# Substitutions in a nanobody designed against a Scleroderma citrinum lectin domain

The starting design was a 116-residue nanobody modelled against a ricin B lectin domain-containing protein from Scleroderma citrinum Foug A. All structures and binding outcomes described here were computed, and none was measured.

Target sequence: MSNTLQISGDNYISTSSIYVGVNSSSQVVVNGAKTKFNFKYDSGSYTISYTDKSGTKYVQLDGPKPPPLHVIVGGAGQKWVINPVSGKPSTYSISPVSDPKHAWSDPGKGVNPRWIYDQENPDSTQPQLEFLISAN

Starting design: QVQLQESGGGLVQAGGSLRLSCVASGRTFGTDETVWFRQAPGKERKFVAAIIYTLTFYAESVKGRFTISRDNAKNTVHLQMNSLKPEDTAVYYCHSINPATFEHYWGKGTQVTVSS

In silico complex, binder last:
């Protein structure tokens, strides 16, 4: 109960009321495309996958390389910790298991492509780090 | 044609400060990924700091001492370097990446020398 998040199966992700999707370059972007991501919980963390005509791909960072790192869909994927944002229903921060002080970060409107970045941030109350995850 | 020009390097005593600038011509920085790298003699280039719009990134060795910023009106990215150490001695390069096209641009570098 207390150790299990309620996220399971196909869900949509949004931030600032805009859907997160996957573009033709396999980048995970804030683009308004209502896109299914599949969440599979295992032992405190998640794998996140995306399926299109070419098959199932897994959400991962584009490392190893020097910063900045970006969120992409690829082959092997990785595990993510998904933490609820206090006081905000269905709202989460998403962090790599390997770097728990890092989180998905929306670079903001006006950025094109609006690619989600892996950003070091010790404070999860910042709106650019907050993602709504919902089956609807 | 795109050109990046670094400036603000020089010789400084340990504990001092320098402010590097990178000015772009032929293209606005806009939302490009702008990265400072440094290279000491005989060493590989190493990441120092990056800025994308309002997001900033720092190497652990420079956190709390260096600050990256962007002035869109002047099409300039700055690196404020405080509390400099001899280990910061290097040629500092400005690098810009268009994340939509993956085009890369490099400056020619500016020398920073920190005396002990």
């Amino acid at each position: 109960m207390s150790n299990t998040l309620q996220i399971s199966g196909d869900n949509y992700i949004s931030t600032s009321s805009i859907y997160v999707g996957v573009n033709s370059s396999s980048q995970v972007v804030v683009n308004g495309a209502k896109t299914k991501f599949n969440f599979k919980y295992d032992s405190g963390s998640y794998t996140i996958s995306y399926t299109d005509k070419s098959g199932t791909k897994y959400v991962q960072l584009d490392g190893p390389k020097p910063p900045p790192l970006h969120v992409i869909v690829g082959g092997a994927g990785q595990k993510w910790v998904i933490n609820p944002v206090s006081g905000k229903p269905s709202t989460y921060s998403i962090s790599p298991v390997s770097d728990p002080k890092h989180a998905w970060s929306d670079p903001g409107k006006g950025v094109n492509p609006r690619w989600i970045y892996d950003q070091e941030n010790p404070d999860s109350t910042q709106p650019q780090l907050e993602f709504l995850i919902s089956a609807n | 044609q795109v050109q990046l020009q670094e400036s603000g390097g020089g010789l400084v005593q340990a504990g001092g400060s320098l402010r590097l600038s990178c000015v772009a011509s032929g293209r606005t920085f806009g939302t490009d990924e702008t990265v400072w790298f440094r290279q000491a003699p005989g060493k590989e280039r190493k990441f120092v700091a990056a800025i994308i719009y309002t997001l900033t990134f720092y190497a652990e060795s420079v956190k709390g001492r260096f600050t990256i910023s962007r002035d869109n009106a002047k099409n300039t990215v700055h690196l404020q370097m405080n509390s400099l150490k001899p280990e910061d001695t290097a040629v500092y390069y400005c690098h810009s990446i268009n994340p939509a096209t993956f085009e890369h641009y490099w400056g020619k570098g500016t020398q920073v020398t920190v005396s002990s």

Numbering is sequential along each chain and follows no antibody scheme. The binder's CDR2 residues Ile52, Leu55 and Phe57 covered a surface formed by target Pro67, Pro68, Pro107, Tyr117 and Gln119. In CDR1, Glu33 hydrogen-bonded to target His70 and Tyr117, while Pro99 and Phe102 of CDR3 lay against target Trp115. In the framework, Phe47 met target Pro66 and Pro67, and Lys63 formed a salt bridge with target Glu120.

Each variant was made from the template, meaning the best design at that point, and compared with it.

## 1. Ile52Val and Phe57Leu

Binder Ile52 touched target Pro68 and Tyr117, and binder Phe57 touched both of these plus target Pro67 and Gln119. The variant ranked far lower and was dropped. It gave no reliable binding pose. Shrinking both side chains may have left their shared surface poorly covered, although this variant did not separate their effects.

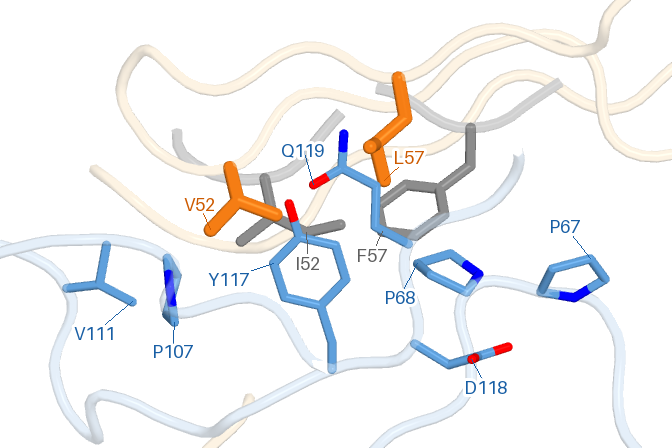
Ile52Val and Phe57Leu near target Pro67, Pro68, Tyr117 and Gln119, with old side chains gray, new ones orange and target residues blue. Here and below, any dashes link polar atoms that lie close in one sampled model; the text goes by what most predictions agree on, which may be fewer bonds.

## 2. Phe29Asp and Leu55Ser

Phe29 in CDR1 had no consistent target contact, whereas binder Leu55 rested on target Pro107, Tyr117 and Gln119. The pair was predicted to be neutral, and the template was kept.

Ser55 still touched target Tyr117 and added a hydrogen bond to it. Binder Tyr53 gained contacts with target Pro107 and Tyr117, while binder Glu33 lost its hydrogen bonds and exchanged contact with target His70 for Pro68. These gains and losses may have cancelled.

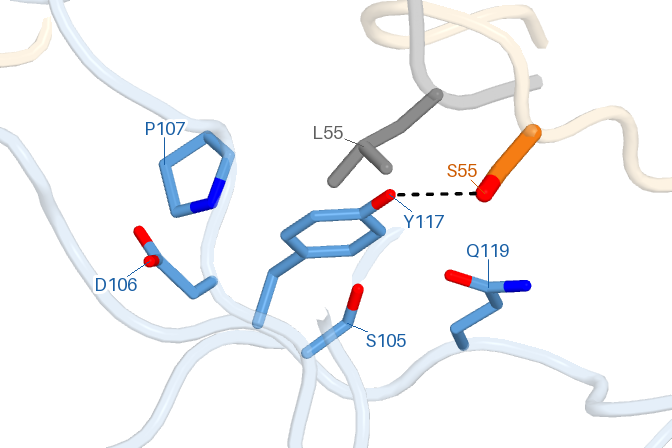
Leu55Ser beside target Pro107, Tyr117 and Gln119.

## 3. Ile97Leu

Ile97 in CDR3 made no persistent contact with the target. This variant ranked higher and became the template. Leu97 made no such contact either, but binder Phe102 now reached target Ser25. Leucine branches farther from the backbone than isoleucine, which may have let the loop settle more favorably.

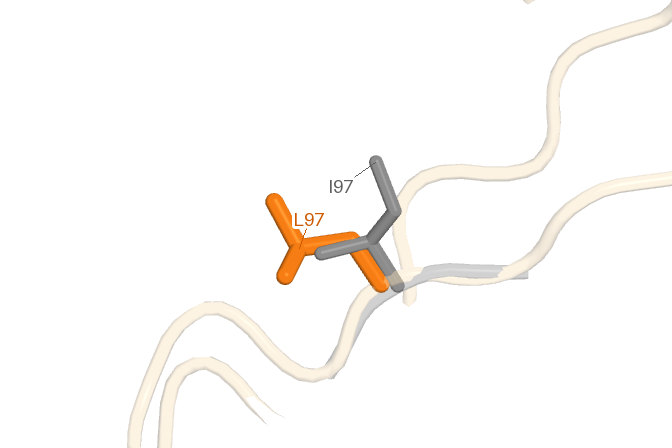
Ile97Leu, with no target residue close enough to be drawn.

## 4. Phe57Arg

Binder Phe57 lay against target Pro67, Pro68, Tyr117 and Gln119. With arginine there, the design was far less likely to bind, by the model, and was set aside. No dependable pose emerged. A flexible, charged side chain was probably a poor replacement for a flat ring among proline and tyrosine rings.

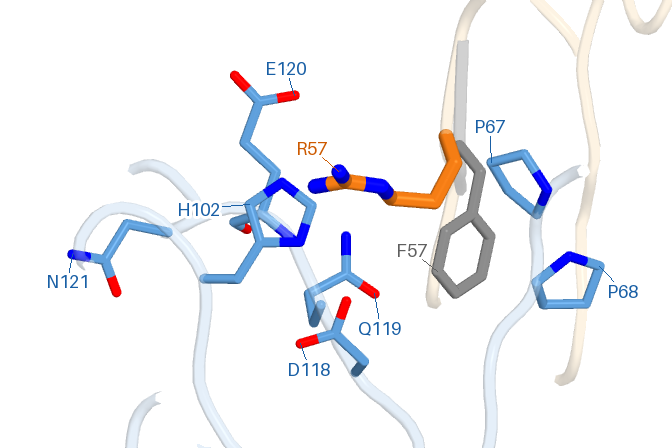
Phe57Arg laid onto the template's pose, near target Pro67, Pro68, Gln119 and Glu120.

## 5. Tyr53Ile and Phe57Leu

Both substitutions removed a ring from CDR2, where Tyr53 touched target Val111 and Phe57 covered the target patch around Pro68 and Tyr117. The combination was predicted to be strongly deleterious and was not kept. The model could not place this binder with confidence. Lost aromatic packing was a plausible cause, but this pair alone could not show which ring mattered.

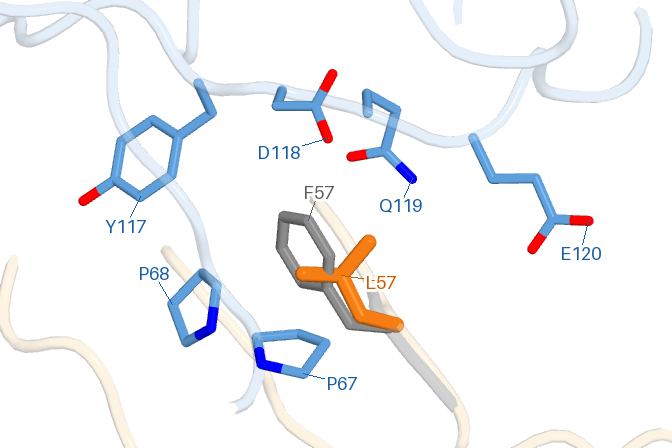
Phe57Leu laid onto the template's pose, near target Pro67, Pro68, Tyr117 and Gln119.

## 6. Phe57Leu

Here the only change was at binder Phe57, the ring contacting target Pro67, Pro68, Tyr117 and Gln119. The variant ranked far lower, leaving the template in place, and again lacked a reliable pose. This substitution could therefore have sufficed for the losses in variants 1 and 5. Hydrophobicity was apparently not enough without the breadth of the phenyl ring.

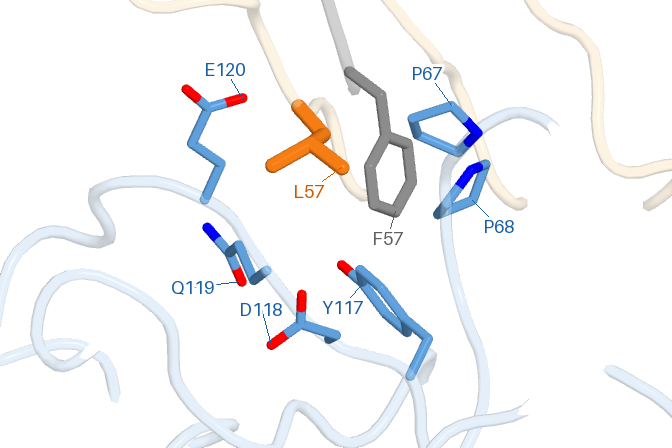
Phe57Leu beside target Pro67, Pro68, Tyr117 and Gln119.

## 7. Thr31Leu and Glu33Ala

In CDR1, Thr31 touched target Val111, and Glu33 hydrogen-bonded to target His70 and Tyr117. The model judged the variant much less likely to bind, and it was discarded. Its pose was uncertain. Alanine cannot make glutamate's side-chain hydrogen bonds, but variant 2 had lost those without a net penalty, so lost packing or crowding by Leu31 may also have contributed.

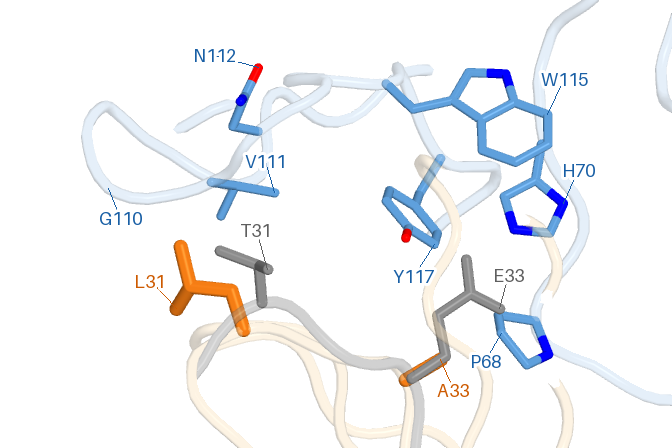
Thr31Leu and Glu33Ala laid onto the template's pose, near target His70, Val111 and Tyr117.

## 8. Pro99Lys

In the template, Pro99 sat against target Pro113 and Trp115, and a backbone hydrogen bond linked it to target Gln27. Lysine was predicted to be highly deleterious and was not adopted. No well-defined complex resulted. Proline restricts the backbone and stacks well on tryptophan, and lysine probably gave up both advantages.

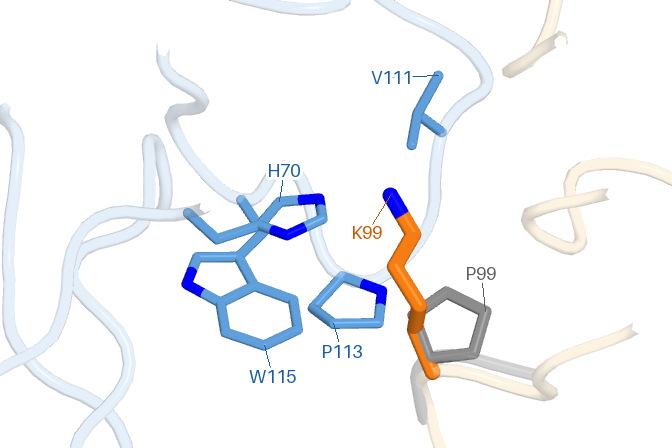
Pro99Lys near target His70, Val111, Pro113 and Trp115.

## 9. Phe102Tyr

Binder Phe102 contacted target Ser25 and Trp115. Adding a hydroxyl left the ranking about the same, so the template retained phenylalanine. Tyr102 stayed on target Trp115 and hydrogen-bonded to target Gln27, but the Ser25 contact disappeared. The new bond may only have repaid that loss and the cost of removing water from the hydroxyl.

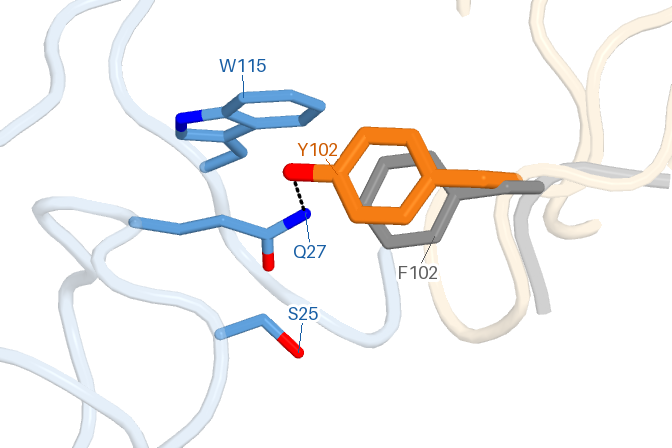
Phe102Tyr beside target Ser25, Gln27 and Trp115.

## 10. Thr34Ile and Tyr53Trp

Thr34 in CDR1 had no regular target contact, and Tyr53 in CDR2 leaned on target Val111. Together the substitutions were predicted to be beneficial, and both joined Leu97 in the template.

Trp53 still touched target Val111 and Ile34 gained no partner, so the contacts did not explain the gain. The larger ring may have covered the valine better, or isoleucine may have steadied the binder's fold.

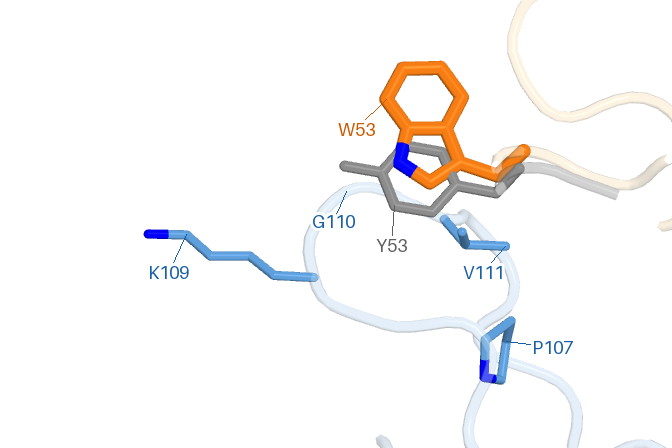
Tyr53Trp near target Pro107, Lys109, Gly110 and Val111.

## 11. Val35Gln and Phe57Tyr

Binder Val35 only grazed target Pro68, which binder Phe57 contacted along with target Pro67, Tyr117 and Gln119. The variant ranked far below the template and was dropped. It could not be positioned reliably. Both substitutions brought polar groups toward a largely nonpolar proline surface, and either could have been responsible.

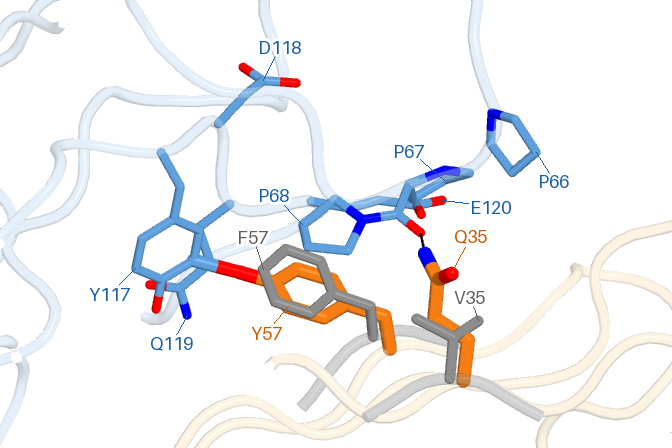
Val35Gln and Phe57Tyr near target Pro66, Pro67, Pro68 and Tyr117.

## 12. Ala50Asp and Pro99Phe

Binder Ala50 made marginal contact with target Pro68, while binder Pro99 met target Gln27, Pro113 and Trp115. Binding became far less likely, by the model, and the template stood. There was no trustworthy pose to inspect. A partly buried charge at position 50 or a bulkier, less constrained residue at position 99 could explain the loss.

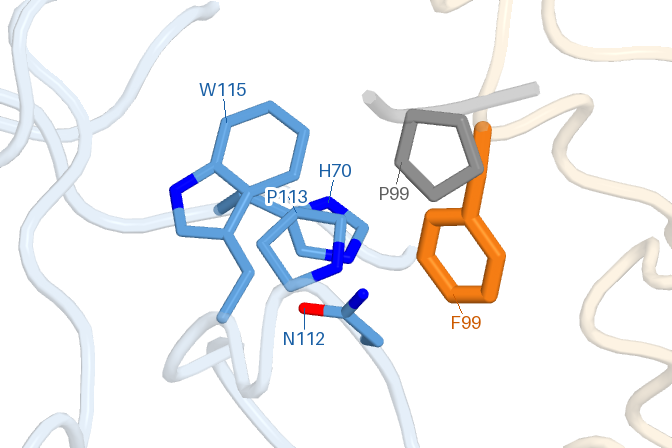
Pro99Phe near target His70, Asn112, Pro113 and Trp115.

## 13. Glu33Ile and Phe57Met

Binder Glu33 hydrogen-bonded to target His70 and Tyr117, and binder Phe57 lay against that same tyrosine and target Pro67, Pro68 and Gln119. The pair was predicted to be strongly deleterious and was rejected. The binding mode was unresolved. Losing the polar contacts, the ring or both probably outweighed any packing by the new hydrophobic side chains.

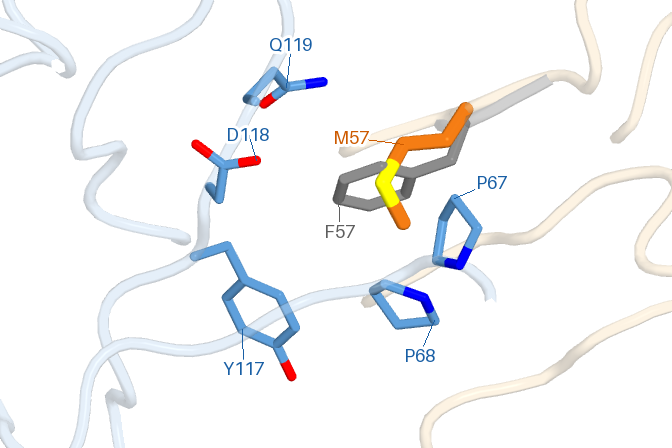
Phe57Met laid onto the template's pose, near target Pro67, Pro68, Tyr117 and Gln119.

## 14. Trp53Tyr and Pro99Ser

Binder Trp53 rested on target Val111, and binder Pro99 engaged target Gln27, Pro113 and Trp115. The variant ranked much lower and was not carried forward.

Both new residues kept those contacts, and only the contact of binder Phe47 with target Pro66 was lost, which hardly explained so large a drop. Because earlier templates had accommodated Tyr53, a loosening of CDR3 by serine was plausible, but that substitution was not tested alone.

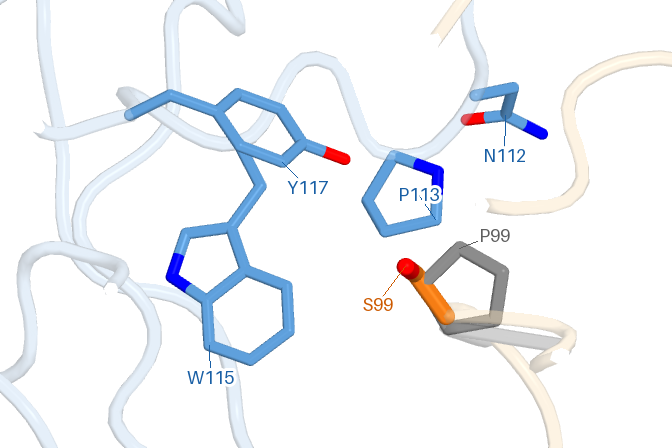
Pro99Ser near target Asn112, Pro113, Trp115 and Tyr117.

## 15. Thr56Ser and Phe57Tyr

Binder Thr56 had a backbone hydrogen bond with target Gln119, and its neighbor Phe57 spanned target Pro67, Pro68, Tyr117 and Gln119. The predicted effect was strongly deleterious, so the template was unchanged.

Ser56 had no lasting target contact, and Tyr57 left the prolines to lie against target Tyr117, Gln119 and Glu120. Binder Glu33 lost target Tyr117, and binder Phe47 traded target Pro66 for Glu120. Binder Phe37 and Leu55 gained target Pro67 and Gln128, respectively. The added hydroxyl may have displaced the interface, consistent with variant 11, although neither variant isolated it.

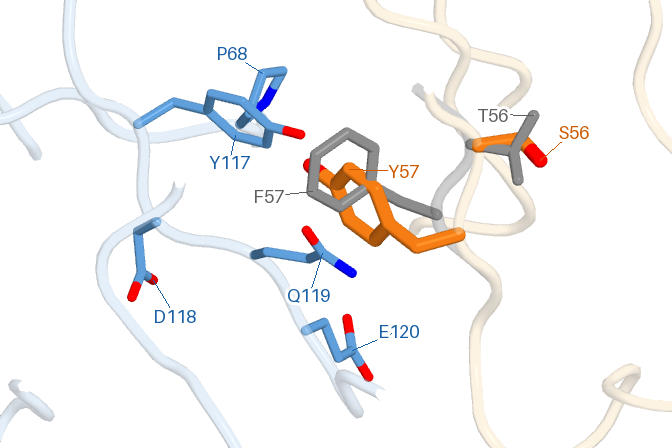
Thr56Ser and Phe57Tyr, with the template laid onto the variant's pose, near target Pro68, Tyr117, Gln119 and Glu120.

## The final design

The best design was variant 10, which carried Thr34Ile, Tyr53Trp and Ile97Leu. It ranked far higher than the starting design, and its interface was predicted with confidence.

Final sequence: QVQLQESGGGLVQAGGSLRLSCVASGRTFGTDEIVWFRQAPGKERKFVAAIIWTLTFYAESVKGRFTISRDNAKNTVHLQMNSLKPEDTAVYYCHSLNPATFEHYWGKGTQVTVSS

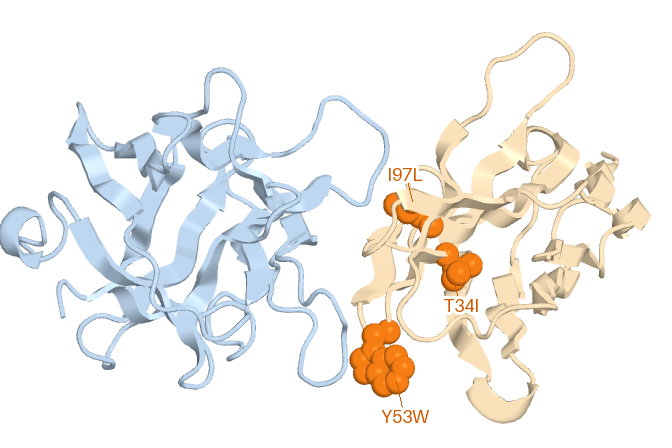
The final complex, with the target pale blue, the binder pale orange and the side chains changed by Thr34Ile, Tyr53Trp and Ile97Leu as orange spheres.

## What the predictions favored

The predictions most clearly favored phenylalanine at binder position 57, against target Pro67, Pro68, Tyr117 and Gln119, and proline at position 99, against target Pro113 and Trp115. Every variant that replaced either ranked far lower, including single substitutions at each. Binder Ile52 on target Pro68 and Tyr117, and binder Glu33 facing target His70 and Tyr117, also appeared worth keeping, though that evidence came from paired substitutions.

Other binder positions were more permissive. Position 102 accepted phenylalanine or tyrosine against target Trp115, and position 55 accepted serine alongside Phe29Asp. The predicted gains preserved the main contacts and came from leucine at position 97 and from isoleucine at 34 combined with tryptophan at 53, over target Val111. The model disfavored aliphatic or charged replacements for the position 57 ring, loss of the CDR3 proline and, less certainly, polar or charged groups at binder positions 35, 50 and 57, near the target's run of prolines.